# Nanobody substitutions against a ribonuclease P protein

The target was the ribonuclease P protein component from Rhodobacterales.

Target sequence: MFFTKESQPAADPQKNILARLSSRNQFIAVSKGHRAFCKGLIVQALPQHPINGKKIRVGFTCSKKVGNAVTRNRAKRRLREVARTILPISGFSGWDYVLIGRVQTTVGVSFAELKADLRQALLTIHTSTKI

Starting nanobody, numbered sequentially along the chain: QVQLVESGGGVVQAGGSLRLSCAASGSISRKAIMAWYRQAPGNVRRLVAAIMSADGYANYEDSVRGRFTISRDNAENTVSLQMNSLKPEDTAIYYCNVKQFSPGGGSETNSWGQGTQVTVSS

Folding the sequences together gives this model.
């Protein structure tokens, strides 16, 4: 929305806290953690081990059910853009997130709606008392 | 460590309104999630409403949506819950909660108030 001078983020908040998941084992582990279902995406999340630098790590998946390669690539690009916009501000350091594309809706909803969905998922995950 | 103090609880007739307030005695991170939970006798503590400090995005339990409004005031370090159209089922102890992350990889902190009683009589 907007910033106050006292709470201004760094010039590039992604540079300090946002990284990518890359290993199959990381994706498998996160798939067993918290989950939130929204119209435009599904989010999985898991706290990292308590050691090492505490970055936000994010991964992206789209199954072949989402569509052909062109459609899947577009879905992943939209998910990456939403993550880049929202997670540095509203995600928690020390957490892994996986954003999952959904049939039709990940490419079909407005970008504003997709951002709202990620915000909703984060609130759901981080106010849950269960895994 | 943030200390949280709730106020505004009390006894009210069904259909009435109350406004709960929660004051924090310290800095709240821009990445905090501020929330109200409630616990009725014999039940577990349950989420009522939550708001992201960063952008003011809020969410509500279905049973209170449209009746309750969570809001924050970053300048005064407060989070409030406006409760309208109260029902006897809303009777509970209401707890303020702040969840925040320490920069530099510290652990997530989860602060709770002591609770304020809300009683809705028919």
């Amino acid at each position: 929305m907007f910033f106050t001078k006292e709470s201004q983020p760094a010039a590039d908040p992604q540079k300090n806290i946002l990284a990518r998941l890359s290993s199959r084992n990381q994706f498998i582990a996160v798939s067993k953690g918290h989950r939130a279902f929204c119209k435009g995406l599904i989010v999985q999340a898991l706290p990292q081990h308590p050691i090492n630098g505490k970055k936000i790590r994010v991964g992206f998946t789209c199954s072949k059910k989402v569509g052909n390669a062109v459609t899947r690539n577009r879905a992943k690009r939209r998910l990456r853009e939403v993550a880049r916009t929202i997670l540095p501000i509203s995600g928690f350091s020390g957490w892994d997130y996986v954003l999952i594309g959904r049939v039709q809706t990940t490419v079909g909803v407005s970008f504003a709606e997709l951002k709202a969905d990620l915000r909703q998922a984060l609130l759901t995950i981080h106010t849950s008392t269960k895994i | 460590q943030v200390q949280l103090v709730e106020s505004g609880g009390g006894v009210v007739q069904a259909g009435g309104s109350l406004r709960l307030s929660c004051a924090a005695s310290g800095s709240i991170s821009r990445k905090a999630i501020m929330a109200w939970y409630r616990q009725a006798p014999g039940n577990v503590r349950r989420l009522v409403a939550a708001i992201m400090s960063a952008d003011g995005y809020a969410n509500y339990e279905d049973s209170v949506r449209g009746r309750f409004t969570i809001s924050r005031d970053n300048a005064e370090n407060t989070v409030s819950l406006q409760m309208n159209s109260l029902k006897p089922e809303d009777t509970a102890i209401y707890y303020c909660n702040v969840k925040q992350f320490s920069p530099g990889g510290g652990s997530e902190t989860n602060s709770w108030g002591q609770g304020t009683q809300v009683t809705v009589s028919s």

All structures and changes in binding described here were computed, not measured.

## Round 1: I51P

Binder Ile51, in CDR2, only grazed target Leu123. With I51P, the binder was predicted to bind far less readily, and the starting sequence remained the working design.

The variant could not be placed reliably on the target. Proline restricts the backbone and lacks an amide hydrogen, so it probably disturbed the structure supporting CDR2.

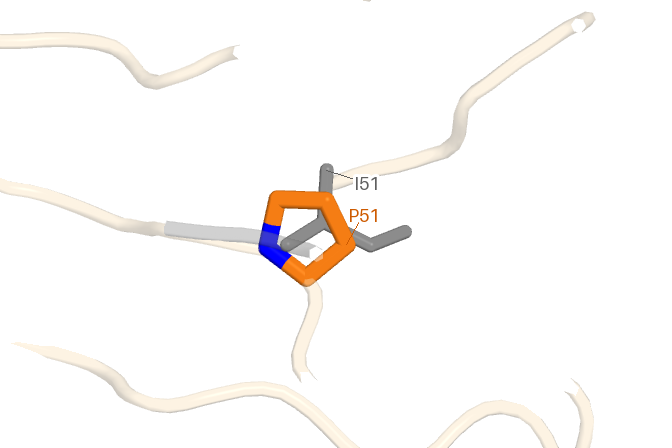
I51P overlaid on the earlier pose, with the old side chain gray and the new one orange; target residues, blue in close-ups, are too distant to appear here. The close-ups each come from a single predicted structure, whose polar contacts are dashed; the text follows the consensus of the predictions, so the two can differ.

## Round 2: F101Y

Binder Phe101, in CDR3, made marginal contact with target Ser93. F101Y seemed to help predicted binding and entered the working design.

Tyr101 packed against target Phe92, Trp95 and His126 and hydrogen-bonded to His126, while binder Ile33 lost contact with target Leu123. The added hydroxyl likely anchored the ring among these aromatic neighbors.

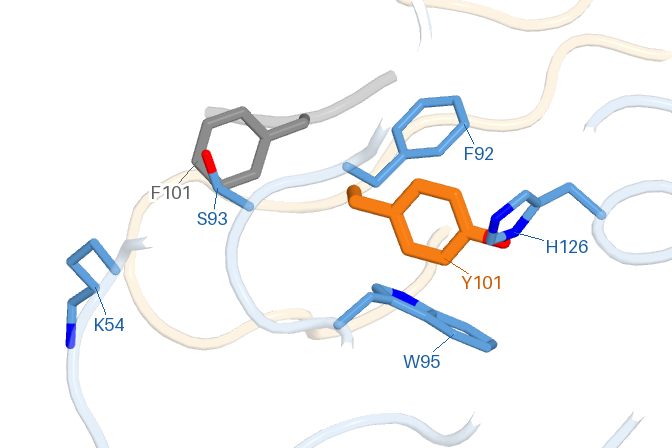
F101Y with target Phe92, Ser93, Trp95 and His126.

## Round 3: K99L

K99L replaced a CDR3 lysine that hydrogen-bonded to the backbone of target His126. The modelled hold on the target was looser, and Lys99 stayed.

Leu99 lay against target His126 and Lys130, but a hydrocarbon side chain cannot donate a hydrogen bond. The new packing apparently did not make up for that loss.

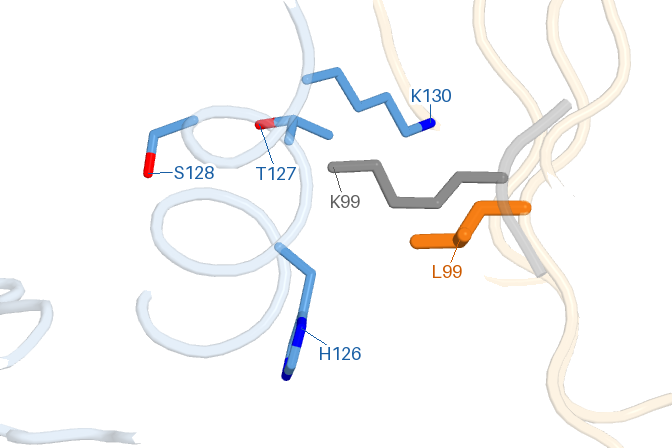
K99L with target His126, Thr127, Ser128 and Lys130.

## Round 4: K31V

Binder Lys31, in CDR1, hydrogen-bonded to the backbone of target Pro88 and Gly91 and rested against Ile89 and Phe92. With K31V, the binder was expected to bind much less readily, so lysine was kept.

Val31 made no lasting target contact, and the pose shifted. Short and nonpolar, valine probably left CDR1 without its tether to the target backbone.

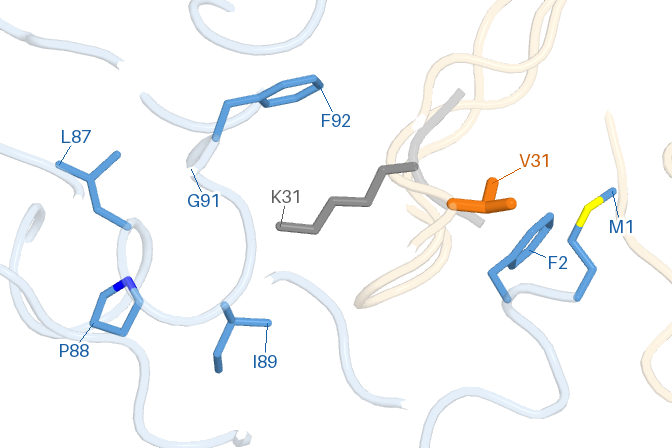
K31V with target Pro88, Ile89, Gly91 and Phe92.

## Round 5: Y101W

Binder Tyr101 sat against target Phe92, Trp95 and His126, with a hydrogen bond to the histidine. Y101W appeared to hurt predicted binding badly and was dropped.

Trp101 still touched Phe92 and Trp95 but lost both interactions with His126. This suggested that a well-placed polar group mattered more here than a larger aromatic surface.

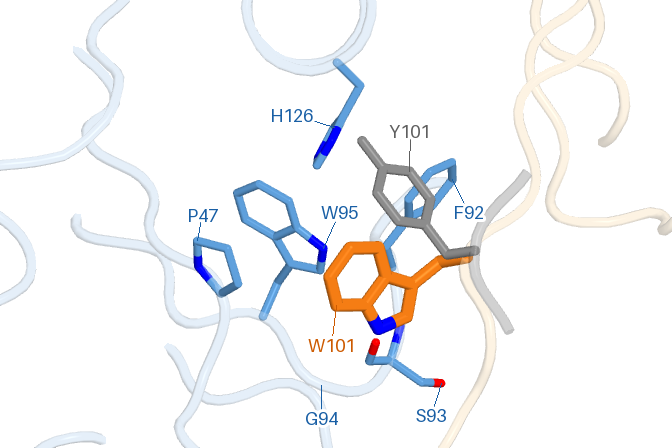
Y101W with target Phe92, Trp95 and His126.

## Round 6: I51L

I51L exchanged the CDR2 isoleucine that skimmed target Leu123 for its isomer. The computed hold was neither appreciably tighter nor looser, and Ile51 remained.

Leu51 touched Leu123 just as lightly, and binder Lys31 gained a hydrogen bond to the backbone of target Ile89. Unlike proline, leucine presumably preserved the local fold.

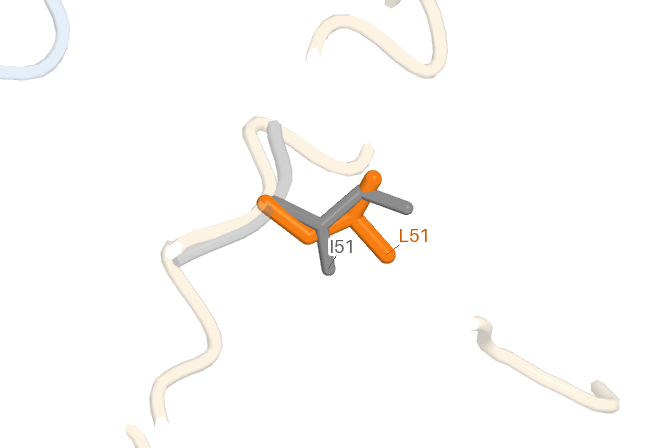
I51L, with no target residue near enough to draw.

## Round 7: Y101H

Y101H replaced the CDR3 tyrosine that contacted target Phe92 and Trp95 and hydrogen-bonded to His126. The binder was predicted to engage the target far less readily, and Tyr101 was retained.

His101 packed against target Phe92 and Ser93 and bonded to the Ser93 backbone, leaving Trp95 and His126. Binder Lys31 also lost its bond to target Gly91. The smaller ring probably could not span the patch that tyrosine covered.

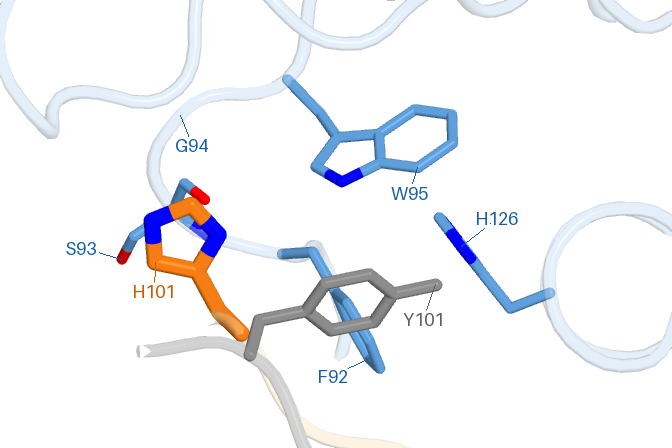
Y101H with target Phe92, Ser93, Trp95 and His126.

## Round 8: D55H

Binder Asp55, in CDR2, formed a salt bridge with target Arg119 and a hydrogen bond with Ser90. D55H seemed to matter little for predicted binding and was not adopted.

His55 kept the bond to Ser90 and leaned against Arg119. The salt bridge may have been worth little, as is common when water competes for the charges, or new contacts, including binder Tyr37 with target Ser128 and Ile131, may have offset its loss.

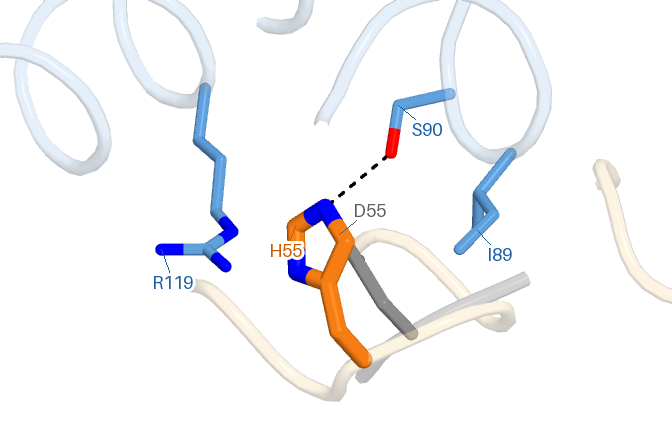
D55H with target Ile89, Ser90 and Arg119.

## Round 9: K31M

K31M removed the CDR1 amino group that bonded to the backbone of target Pro88 and Gly91. The predicted hold became far looser, so Lys31 stayed.

Met31 merely brushed those residues and others nearby, and the pose moved. Methionine approaches lysine in length and flexibility, so the missing hydrogen-bond donor was the likely cause, as with valine.

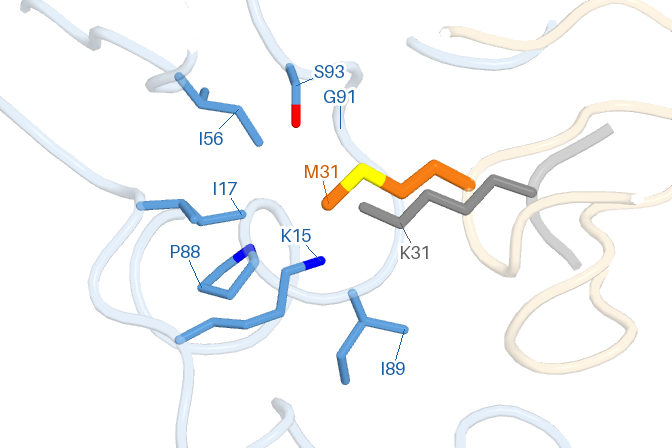
K31M with target Ile17, Ile56, Pro88, Ile89 and Gly91.

## Round 10: A50Y

Binder Ala50, in CDR2, lightly touched target Leu123 and Thr127. Carrying A50Y, the binder was expected to bind much less readily, and the substitution was discarded.

No dependable pose emerged, so new contacts could not be assigned. A plausible reading was that a space suited to a methyl group could not take a tyrosine ring.

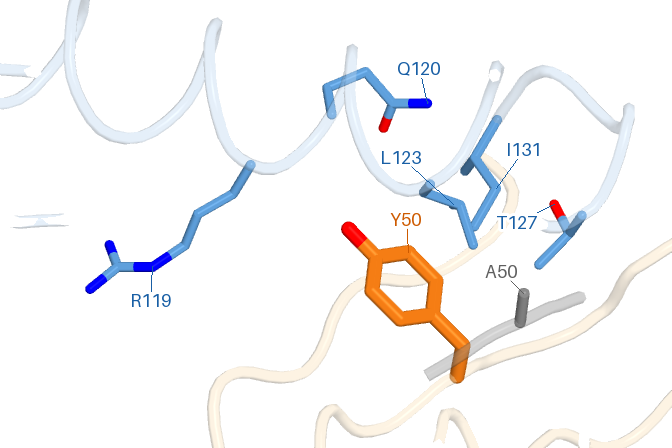
A50Y with target Arg119, Gln120, Leu123, Thr127 and Ile131.

## Round 11: I51F

I51F put an aromatic ring in place of the CDR2 isoleucine bordering target Leu123. It appeared to make little difference to computed binding, and the working design was unchanged.

Phe51 hardly reached Leu123, and binder Lys31 again gained a bond to the backbone of target Ile89. Position 51 seemed to play a supporting role that several hydrophobic side chains could fill.

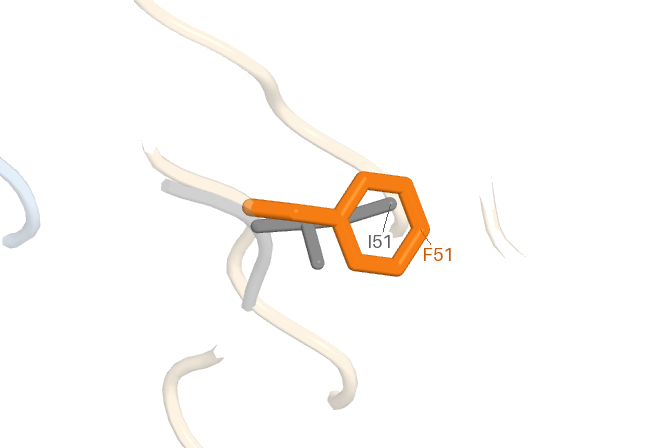
I51F, with no target residue within drawing distance.

## Round 12: D55P

D55P removed the CDR2 carboxylate that paired with target Arg119 and bonded to Ser90. The modelled hold stayed about as tight, and Asp55 was kept.

Pro55 had no persistent target contact, while binder Tyr37 again picked up target Ser128 and Ile131. Together with D55H, this suggested that the aspartate's interactions were dispensable. The loop apparently accommodated proline here better than at position 51.

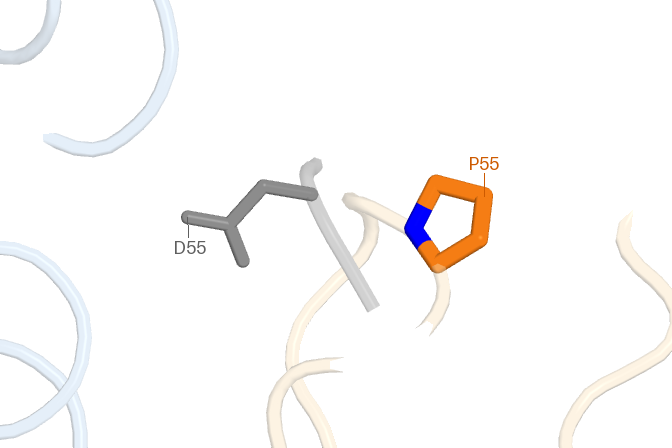
D55P, with the old binder overlaid on the new pose and no target residue close enough to show.

## Round 13: A58K

Binder Ala58, in CDR2, had only a glancing contact with target Leu123. With A58K, the binder was predicted to bind much as before, and alanine remained.

Lys58 was equally peripheral, although binder Lys31 gained a bond to the backbone of target Ile89. The longer side chain probably extended into solvent, where a charge costs little.

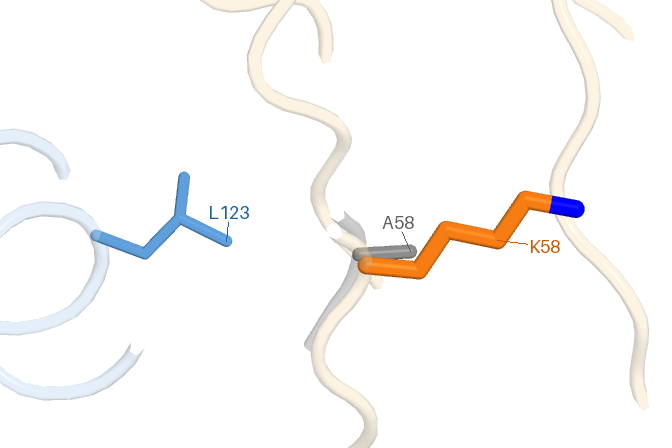
A58K with target Leu123.

## Round 14: G104S

Binder Gly104, in CDR3, lay just within reach of target Pro50 and Lys54. G104S seemed not to matter for predicted binding and was not carried forward.

Ser104 settled against Lys54. A small contact with a flexible lysine presumably offered little stabilization.

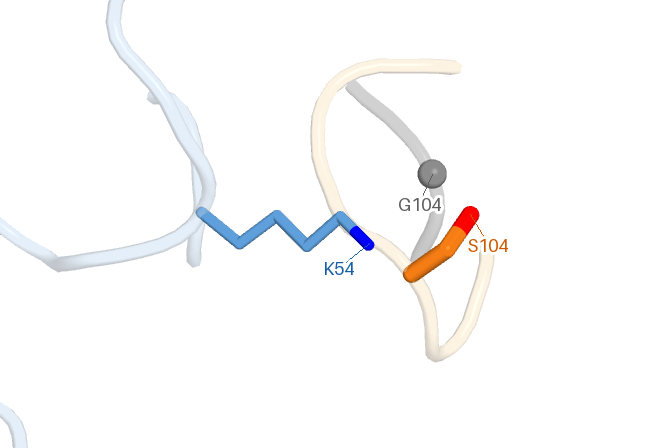
G104S with target Lys54.

## Round 15: K31N

K31N replaced the CDR1 lysine that bonded to the backbone of target Pro88 and Gly91 and touched Ile89 and Phe92. The computed hold was essentially unchanged, and the working design kept Lys31.

Asn31 preserved the Gly91 bond and the Phe92 contact. In the binder's framework, Tyr37 gained target Ser128 and Ile131, and Val44 gained target Lys130. Set beside valine and methionine, neutral asparagine suggested that position 31 needed a hydrogen-bond donor more than a positive charge.

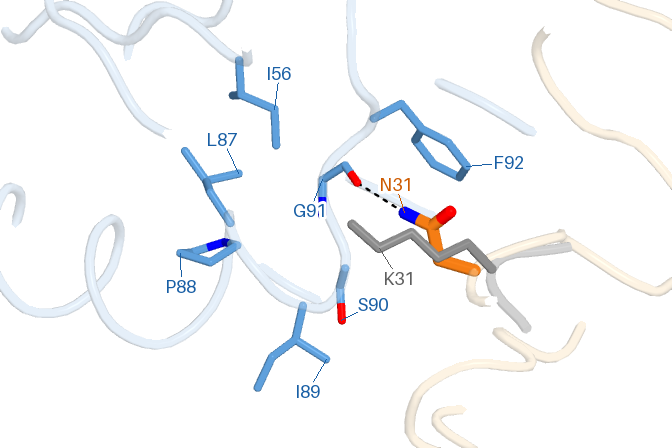
K31N with target Pro88, Ile89, Gly91 and Phe92.

## Round 16: T109Y

Binder Thr109, in CDR3, had no consistent contact with the target. T109Y appeared to help predicted binding and joined F101Y in the working design.

Tyr109 made no consistent contact either, but the pose shifted. Binder Tyr37 bonded to the backbone of target Ser128 and packed against Ile131, binder Val44 met target Lys130, and binder Lys31 left target Ile89. The effect may have been indirect, through the shape of CDR3. However, the same framework contacts had accompanied K31N without benefit, so they alone did not explain the gain.

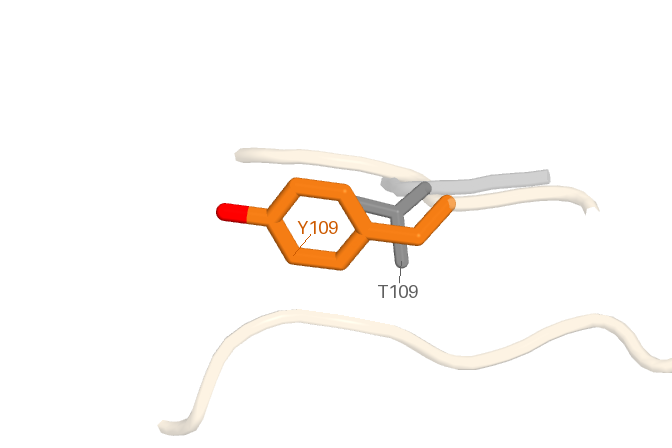
T109Y, with no target residue near enough to appear.

## Round 17: G104S

In the shifted pose, binder Gly104 of CDR3 grazed target Gly53, Ser93 and Gly94. With G104S on this background, the binder was expected to bind about as readily as before, and glycine stayed.

Ser104 made the same faint contacts. Its hydroxyl apparently found no useful partner in either setting.

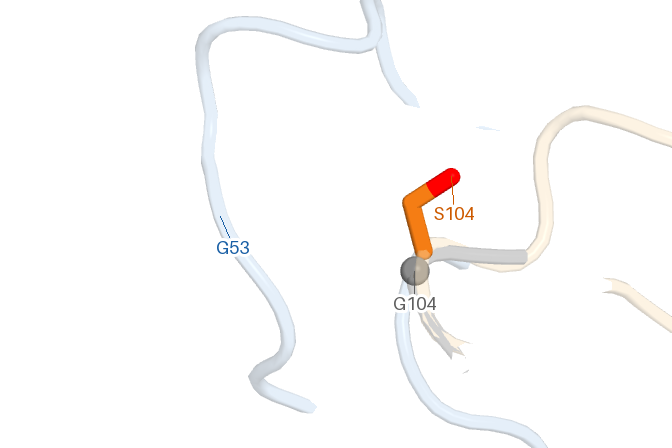
G104S with target Gly53.

## Round 18: K99D

Binder Lys99, in CDR3, still hydrogen-bonded to the backbone of target His126. The charge reversal K99D seemed to hurt predicted binding severely and was rejected.

Asp99 formed a salt bridge with target Lys130 but lost the His126 bond. The pose shifted, breaking the hydrogen bonds from binder Tyr37 and Arg45 to target Ser128 and Ile131, respectively, although Tyr37 found the Thr127 backbone instead. Like leucine, aspartate has no side-chain donor for a backbone carbonyl, and its attraction to Lys130 may also have pulled the interface out of alignment.

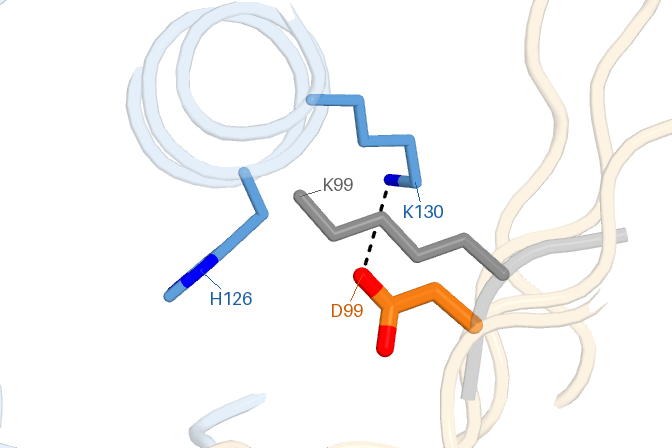
K99D with target His126 and Lys130.

## The resulting design and what the predictions favored

The best design carried F101Y and T109Y and was predicted to bind far better than the starting nanobody, with a confidently modelled interface.

Final sequence: QVQLVESGGGVVQAGGSLRLSCAASGSISRKAIMAWYRQAPGNVRRLVAAIMSADGYANYEDSVRGRFTISRDNAENTVSLQMNSLKPEDTAIYYCNVKQYSPGGGSEYNSWGQGTQVTVSS

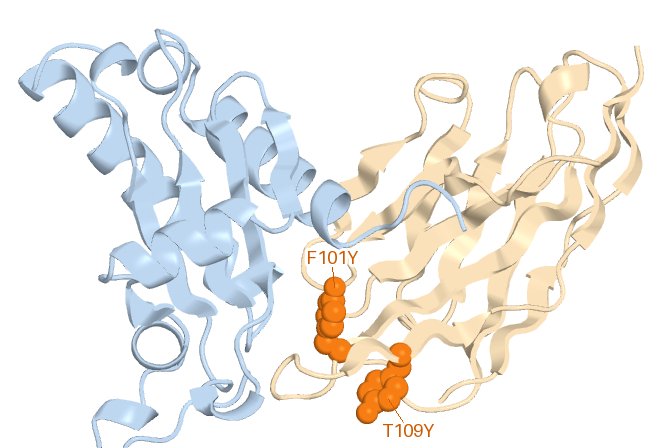
The whole final complex, with the target pale blue, the binder pale orange and the side chains from F101Y and T109Y as orange spheres.

The predictions favored hydrogen-bond donors directed at the target backbone: lysine or asparagine at binder position 31 for target Gly91, and lysine at 99 for target His126. At 101 they favored tyrosine, which combined packing against target Phe92 and Trp95 with a hydrogen bond to His126. Tyrosine was also preferred at 109, for reasons that remained unclear.

Around these positions, binder Ile33 and Met52 covered target Phe92, Ala50 and Met52 met target Leu123, and framework residues, including Tyr37 and Val44 through Leu47, lined the target's tail from Thr127 to Ile131. Of these binder residues only Ala50 was varied, and the small side chain was preferred. Positions 55, 58 and 104 tolerated the substitutions tried, and 51 accepted leucine or phenylalanine, all without predicted gain.

The predictions argued against nonpolar side chains at 31 or 99, an acidic one at 99, tryptophan or histidine at 101, a bulky ring at 50 and proline at 51.